User: How can an antibody grip a surface made mostly of strands, where aromatic and aliphatic side chains sit among charges that are costly to strip of water? The target is a DUF4783 domain-containing protein from Pinibacter.

Target: MKLSIIGLLLTVFLVVNRDPKPEVAEMDSIVTALKYGDAGMLSRFFDSRIDIELPDKSDNFSRVQAQMILKDFFTNNVVQDFEIKHKGEKSGSQYCIGILMTKSGKYRTTLFMKQKGDKQLLQEISFQFTE

Starting Fv: VH: QVQLQQSGPEVVKPGASVKMSCKASGYTFTDYAMHWVRQKPGQGLDWIGYIDPEDGDTDYDEKFKGKATLTSDTSTSTAYMELSSLRSEDTAVYYCARQKFFMPFLRILGYWGQGTLVTVSS VL: DIVMTQSPDSLAVSLGERVTMNCKSSQSLFDEETGTDSLAWYQQKPGQSPKLLIYWGDLRNSGVPDRFSGSGSGTDFTLTISSVQAEDVAVYYCQQGLSGVTFGGGTKLEIK

Computed backbone of the complex, before any changes:
């Protein structure tokens, strides 16, 4: 009689208690998402609505719409790197200005976060073609 | 789609006051400052000031202090400007304009209403 | 008190011509907090509201045609229209946003 080993591959799923990341860590995660062109990772920091500006459109979008729009943008502009030019904070809200380097050109990228409770959420992101 | 719809034209006598409105739609009203700009007939653009609808904070160009009063109503997404002690040289088109960027210190006027004509005549 | 001076006051050109117009500020518009020049350009067509064309000296606002470009830094800025179209008939204003808001006097563009 052989014991079924397949059922023994189930380990106890540990509930991992995770401390909230510092507010600075949200900006670092956004910069990483930009470097990889990862709209899914960016969407973790969206508020219920986000203002997005692209060279051909500018509007206020739901979280789901924003993720789809940014995914399409990164599909059409394969990201090679993101370079921070300036970042700062005013009245608890953080901002970053940088250059998104893509195979189809460079984009001046501007993003603004808003403090909501203990979290920084992405309020606005803009990509404008520079070269 | 950001839209700013301003109230209709006003004809008033010298010494009167007028209160005009700017109804915003297509964005979160409290996230962006609302600016006001005057344009006298055949002339350029004069900045009046702004209001931050989140907390009601205002800043005015010096020549409009005591002349213009900026308020807002977040429940109706509407900004207001009241002009007092009107004179004939106050005849102008008055624009509301939403700031382009979230941060109040980045003063770029991204979206404009259609303007409200105020005519001051005896 | 930042003074904004535009030149020329007006110009008339033929369709398809290249046009430049200038904006000069009495002090630097460079914003050290953002690393940007606080300079914008607006177009106001006859009977219409102003429309944002260029911000931070050289960035086109969304939907603005490629024929519009901005250049310059600090105190001296230029708006260029590479090939003027009939619909470009307007007054063009520059604007500083570093200390309050101040508009230039405007440059009127006409087609001959």
């Amino acid at each position: 009689m052989k014991l079924s080993i397949i059922g023994l591959l189930l380990t106890v799923f540990l509930v991992v208690n995770r401390d909230p990341k510092p507010e600075v860590a949200e900006m670092d995660s956004i910069v990483t998402a930009l470097k990889y062109g990862d709209a899914g990772m960016l969407s973790r920091f969206f508020d219920s609505r986000i203002d997005i500006e692209l060279p051909d459109k500018s509007d206020n979008f739901s979280r789901v719409q924003a993720q789809m729009i940014l995914k399409d943008f990164f599909t059409n502009n394969v990201v090679q790197d993101f370079e921070i030019k300036h970042k700062g904070e005013k009245s608890g809200s953080q901002y970053c200005i940088g250059i998104l380097m893509t195979k189809s050109g460079k984009y001046r990228t501007t993003l603004f976060m808003k403090q909501k409770g203990d979290k920084q959420l992405l309020q606005e992101i803009s990509f404008q073609f520079t070269e | 789609q950001v839209q700013l719809q301003q109230s209709g034209p006003e004809v008033v006598k010298p010494g009167a006051s007028v209160k005009m409105s700017c109804k915003a739609s297509g964005y979160t009203f409290t996230d962006y400052a609302m600016h006001w700009v005057r344009q006298k007939p055949g002339q350029g653009l004069d900045w009046i000031g702004y209001i931050d609808p989140e907390d009601g904070d205002t800043d005015y160009d010096e020549k409009f202090k005591g002349k213009a009063t900026l308020t807002s109503d977040t429940s109706t997404s509407t900004a207001y400007m009241e002009l007092s002690s009107l004179r004939s040289e106050d005849t102008a088109v008055y624009y509301c304009a939403r700031q382009k960027f979230f941060m109040p210190f980045l003063r770029i006027l991204g979206y404009w209403g259609q303007g409200t004509l105020v005519t001051v005549s005896s | 008190d930042i003074v904004m001076t535009q030149s020329p006051d007006s110009l008339a050109v033929s369709l398809g011509e290249r046009v430049t117009m200038n904006c000069k500020s009495s002090q630097s518009l460079f914003d050290e907090e953002t690393g940007t020049d606080s300079l914008a350009w607006y177009q106001q067509k006859p009977g219409q509201s102003p429309k944002l064309l260029i911000y931070w000296g050289d960035l086109r606002n969304s939907g603005v045609p490629d024929r519009f470009s901005g250049s310059g830094s600090g105190t001296d800025f230029t708006l260029t229209i590479s090939s003027v179209q009939a619909e470009d008939v307007a007054v063009y204003y520059c604007q500083q946003g570093l200390s309050g808001v101040t508009f230039g006097g405007g440059t009127k563009l006409e087609i001959k």

Reply: It has to cover the greasy parts while leaving polar groups either a partner or access to solvent. All structures and binding outcomes here are computed, not measured. HC and LC mark the antibody's heavy and light chains, each numbered sequentially. Every step starts from the parent, the best design so far.

User: Would you expect HC Y111E to loosen the antibody's hold?

Reply: Yes, the predicted hold loosens, so the parent stays. This CDR-H3 tyrosine hydrogen-bonds to target S58, whereas glutamate finds no lasting partner. LC G63 also loses its backbone bond with target P55. New salt bridges from HC D52 and E54 to target K90 apparently fail to compensate.

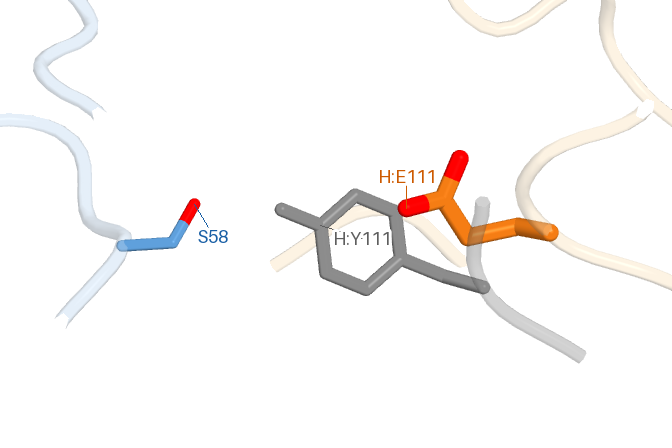
HC Y111E beside target S58, with the old side chain gray, the new one orange and target residues blue. These views use one predicted model apiece and draw its polar contacts as dashes; the text follows the consensus of the predictions, so the two can differ.

User: Is binding stronger or weaker with LC T34L?

Reply: Weaker, as modelled, and the change is dropped. In CDR-L1, threonine rests against target I97. Leucine meets target Y95 instead, and HC F105 loses its contact with that ring, suggesting that the larger side chain displaces a useful neighbour.

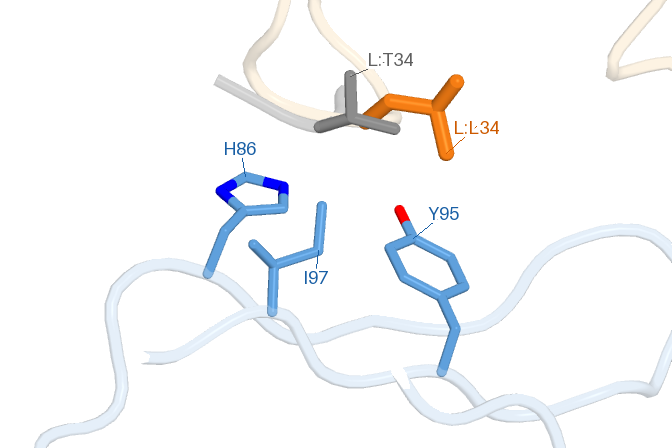
LC T34L with target H86, Y95 and I97.

User: Can HC K100R + M103F out-bind the parent?

Reply: No, it is predicted to fall far short. In the parent's CDR-H3, lysine pairs with target E53, while flexible methionine lies against target S93, Y95 and F112. The variant cannot be placed reliably, so its contacts are unknown. Bulkier groups may fit poorly, but neither change can be blamed alone.

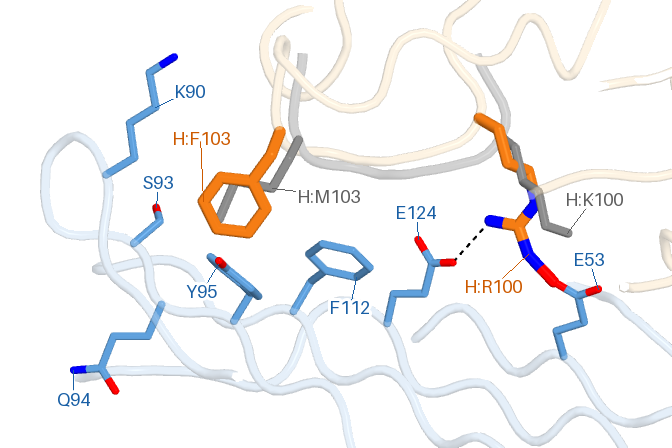
HC K100R + M103F with target E53, S93, Y95 and F112.

User: How would you characterise the impact of LC Y55F on the bound state?

Reply: The computed bound state is stabilised, and this variant becomes the parent. The framework tyrosine only grazes target E53, S126 and Q128, while phenylalanine settles against Q128. Removing the hydroxyl may spare the cost of burying a poorly partnered polar group. The pose also shifts, bringing HC D31 against target F112 and pairing HC D52 and E54 with target K90, so the benefit need not be local.

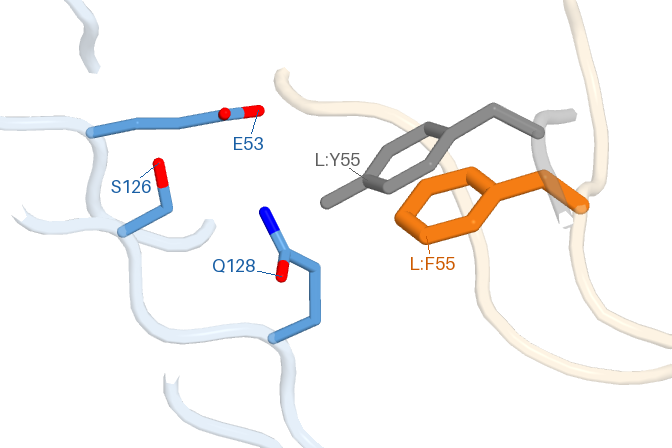
LC Y55F with target E53, S126 and Q128.

User: Should HC F102G + F105E loosen the hold?

Reply: Yes, the predicted hold loosens greatly, and both rings stay. In this parent's CDR-H3, F102 covers target K90, S93, Y95 and F112, and HC F105 also meets target Y95. No dependable pose emerges for the variant. Deleting one ring and replacing the other with a charge plausibly dismantles a hydrophobic patch, though their shares cannot be separated.

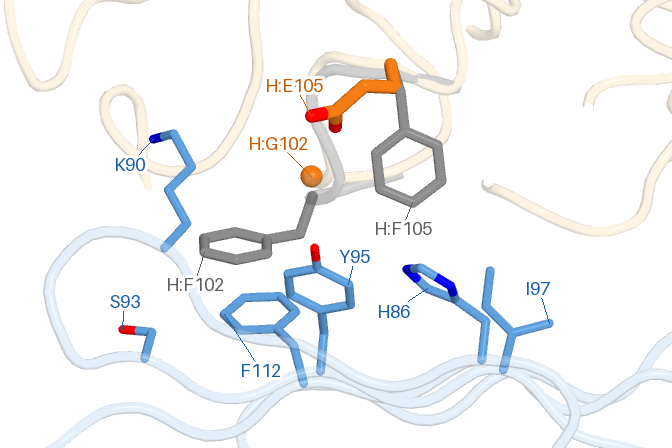
HC F102G + F105E laid onto the parent's pose, with target K90, S93, Y95 and F112.

User: Pick the word for binding with HC F101L: stronger or weaker?

Reply: Weaker, by prediction, so phenylalanine remains. This CDR-H3 ring leans on target T110, whereas leucine only brushes target T110 and E124. HC Q1 and Y32 gain hydrogen bonds, but HC E54 and F102 lose contact with target K90. Leucine is hydrophobic too, yet seems to lack the necessary reach.

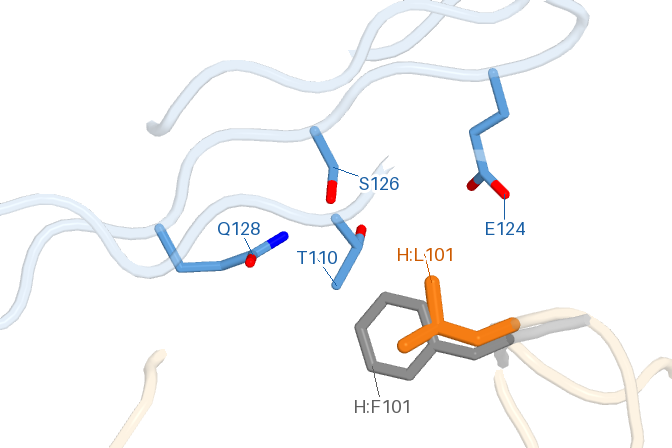
HC F101L with target T110, E124, S126 and Q128.

User: Can HC D31M + F102S bind more tightly than the parent?

Reply: No, its computed binding falls far short. In CDR-H1, methionine touches target F112, K114 and Q123 but gives up aspartate's salt bridge to K114. Serine keeps contact with target F112 and hydrogen-bonds to E124, while losing the ring's contacts with target K90, S93 and Y95. The pose moves, and the salt bridges to target K90 disappear. Lost charge pairing and lost packing could both contribute.

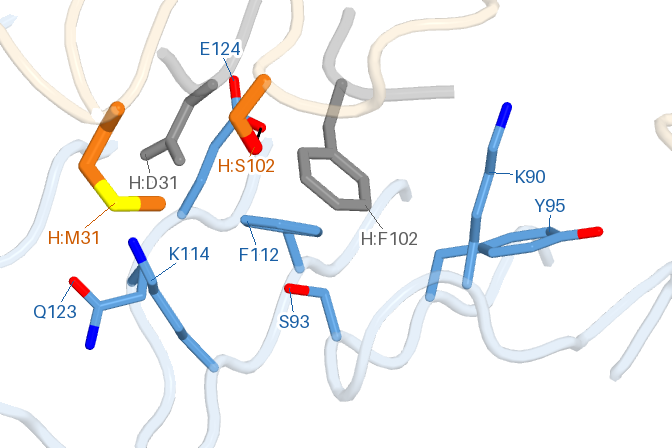
HC D31M + F102S with target K90, Y95, F112, K114 and E124.

User: What does HC G26R do to the bound state?

Reply: It stabilises the modelled complex and is carried forward. This CDR-H1 glycine has no persistent contact, and arginine merely skims target N60, so direct contacts explain little. The pose shifts: HC Q1 and Y32 gain hydrogen bonds to target D59 and D51, respectively. Meanwhile, the salt bridges to target K90 go, and HC D31 leaves target F112 and sits near the like-charged D51. The new seating may be better overall despite those costs.

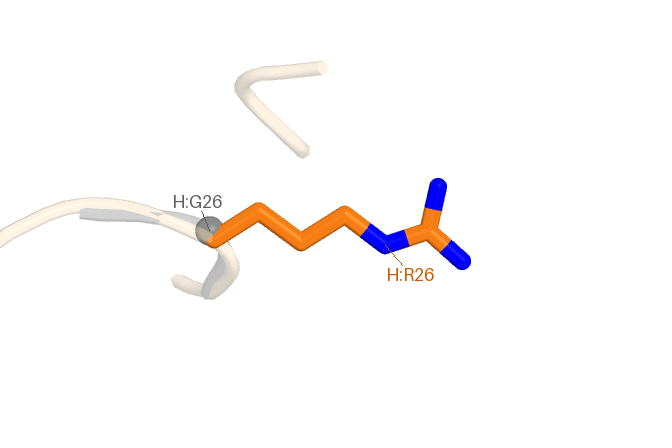
HC G26R, with the earlier binder laid onto the variant's pose and no target residue close enough to draw.

User: Would you expect LC V101I to loosen the hold?

Reply: No, the predicted hold is about the same, and the parent keeps valine. Neither side chain at this CDR-L3 position engages the target steadily. Elsewhere, a backbone hydrogen bond to target H86 simply passes from LC E33 to LC T34.

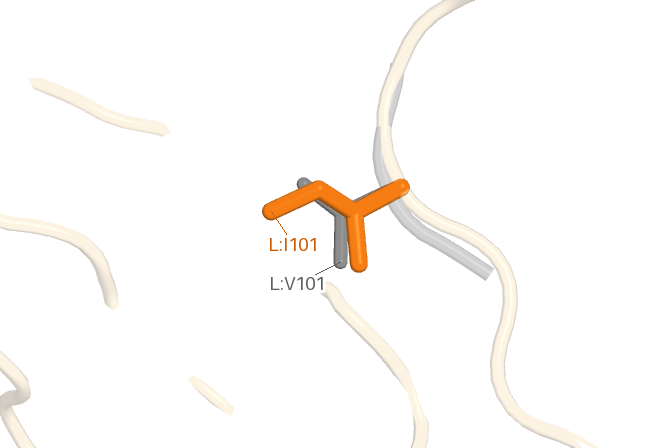
LC V101I, with no target residue near enough to draw.

User: Stronger or weaker with HC F102W?

Reply: Much weaker in the prediction, so it is set aside. In the current parent, phenylalanine lies against target F112 and K114, with its backbone bonded to target E124. Tryptophan keeps that bond and touches target S93, K114 and Q123, but leaves F112. LC T34 also loses target I97. The larger ring system probably cannot sit where phenylalanine does.

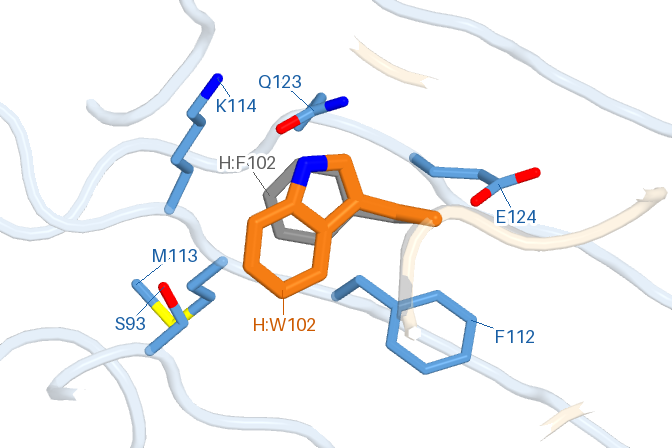
HC F102W with target S93, F112, K114, Q123 and E124.

User: Can HC F102I out-bind the parent?

Reply: No, it is expected to fall short. Isoleucine preserves the backbone bond to target E124 but trades packing against target F112 and K114 for Q123 and E124. LC E33 gains contact with target K90, without rescuing the result. Together with the tryptophan step, this suggests that shape matters here beyond hydrophobicity.

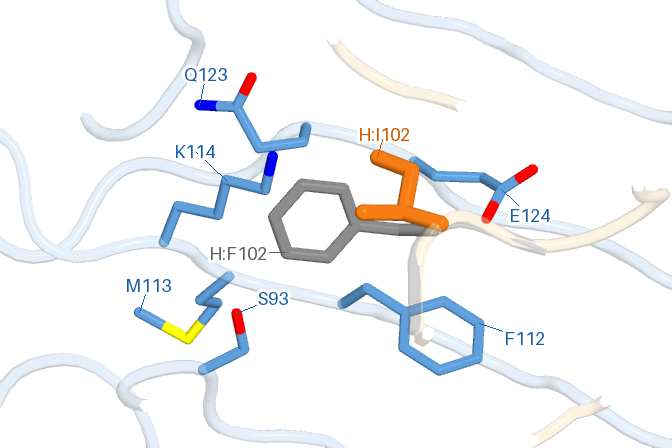
HC F102I with target F112, K114, Q123 and E124.

User: How does HC Y32W + F105Y affect the bound state?

Reply: The modelled bound state is greatly destabilised, and the parent stands. In CDR-H1, Y32 both packs against and hydrogen-bonds to target D51 and E124, while HC F105 rests on target K90 and Y95. The variant's placement is too uncertain to read contacts from. Losing a well-partnered hydroxyl could hurt, as could adding one at a packed surface, but the pair leaves that unresolved.

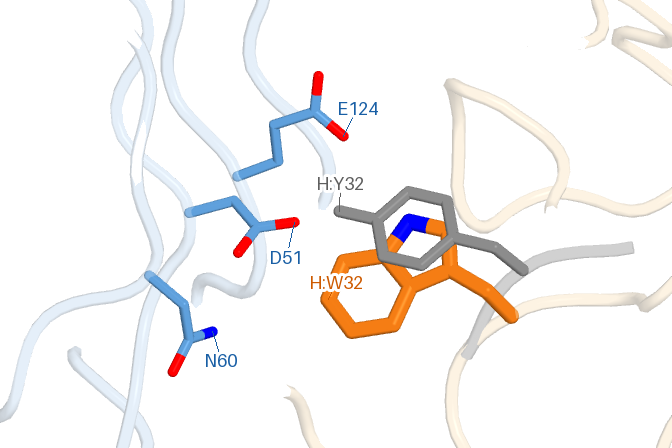
HC Y32W with target D51, N60 and E124.

User: Would HC D31Y + F102L loosen the grip?

Reply: Yes, the computed grip loosens sharply, and neither change is kept. Tyrosine contacts target D51 and Q123, removing aspartate's like-charge encounter with D51 but also its salt bridge to target K114. Leucine retains target F112 and the backbone bond to E124, while exchanging K114 for Q123. Hydrogen bonds from HC Q1 and Y111 vanish too, as does LC L59's contact with target Q128. Either change could drive this wider disturbance.

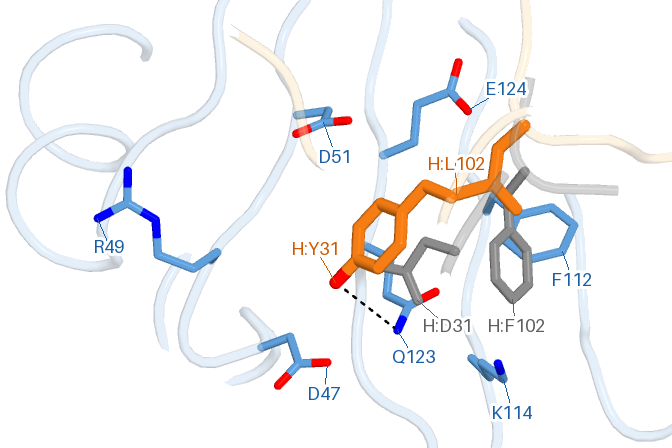
HC D31Y + F102L with target D51, F112, K114, Q123 and E124.

User: Which word fits binding with HC Q99N + LC N61H: stronger or weaker?

Reply: Stronger, as predicted, and both changes enter the parent. In CDR-L2, asparagine scarcely reaches target E53, whereas histidine hydrogen-bonds to it. HC position 99, in CDR-H3, has no steady contact before or after. HC M103 adds packing against target Q94, and LC E33 loses its backbone bond to target H86. The histidine bond is a plausible explanation, but HC Q99N might help by adjusting its loop, and neither is tested alone.

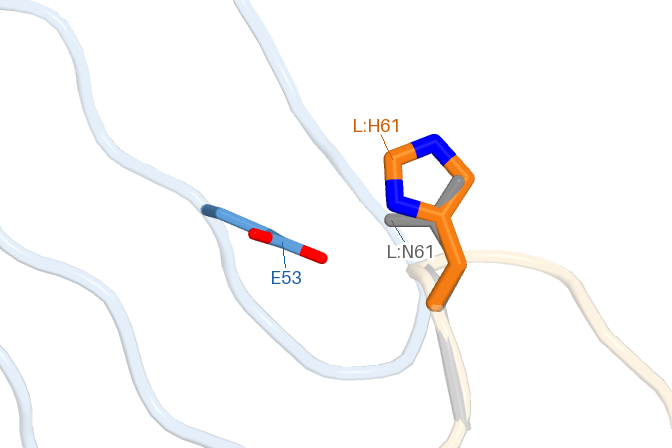
LC N61H with target E53.

User: Which design is best overall, and what does this target want from a binder?

Reply: The best carries HC G26R + Q99N and LC Y55F + N61H. Its predicted binding is far better than the starting design's, and its interface is modelled with confidence.

Final Fv: VH: QVQLQQSGPEVVKPGASVKMSCKASRYTFTDYAMHWVRQKPGQGLDWIGYIDPEDGDTDYDEKFKGKATLTSDTSTSTAYMELSSLRSEDTAVYYCARNKFFMPFLRILGYWGQGTLVTVSS VL: DIVMTQSPDSLAVSLGERVTMNCKSSQSLFDEETGTDSLAWYQQKPGQSPKLLIFWGDLRHSGVPDRFSGSGSGTDFTLTISSVQAEDVAVYYCQQGLSGVTFGGGTKLEIK

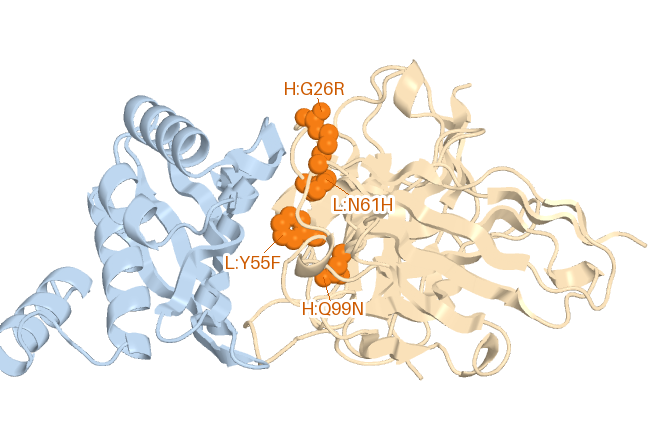
The whole final complex, with the target pale blue, the binder pale orange and side chains that differ from the start as orange spheres.

The predictions favor a hydrophobic CDR-H3, with HC F101, F102, M103, F105 and L106 covering the patch around target F112 and Y95. Single changes support phenylalanine at HC 101 and 102, and the small threonine at LC 34. The evidence at HC 103 and 105 comes from contacts and paired changes.

Around that patch, they favor polar partners: tyrosine at HC 32 for target D51, tyrosine at HC 111 for target S58, and HC K100 and LC H61 for target E53. LC S62 and G63 hydrogen-bond to the target's backbone around P55. Phenylalanine suits LC 55 beside target Q128, and arginine at HC 26 seems to help indirectly.

They argue against shrinking or enlarging the HC F102 ring, using leucine at HC 101 or LC 34, and putting glutamate at HC 111. Salt bridges to target K90 appear in both better and worse variants, so the predictions favor preserving the central fit over chasing extra charge pairs.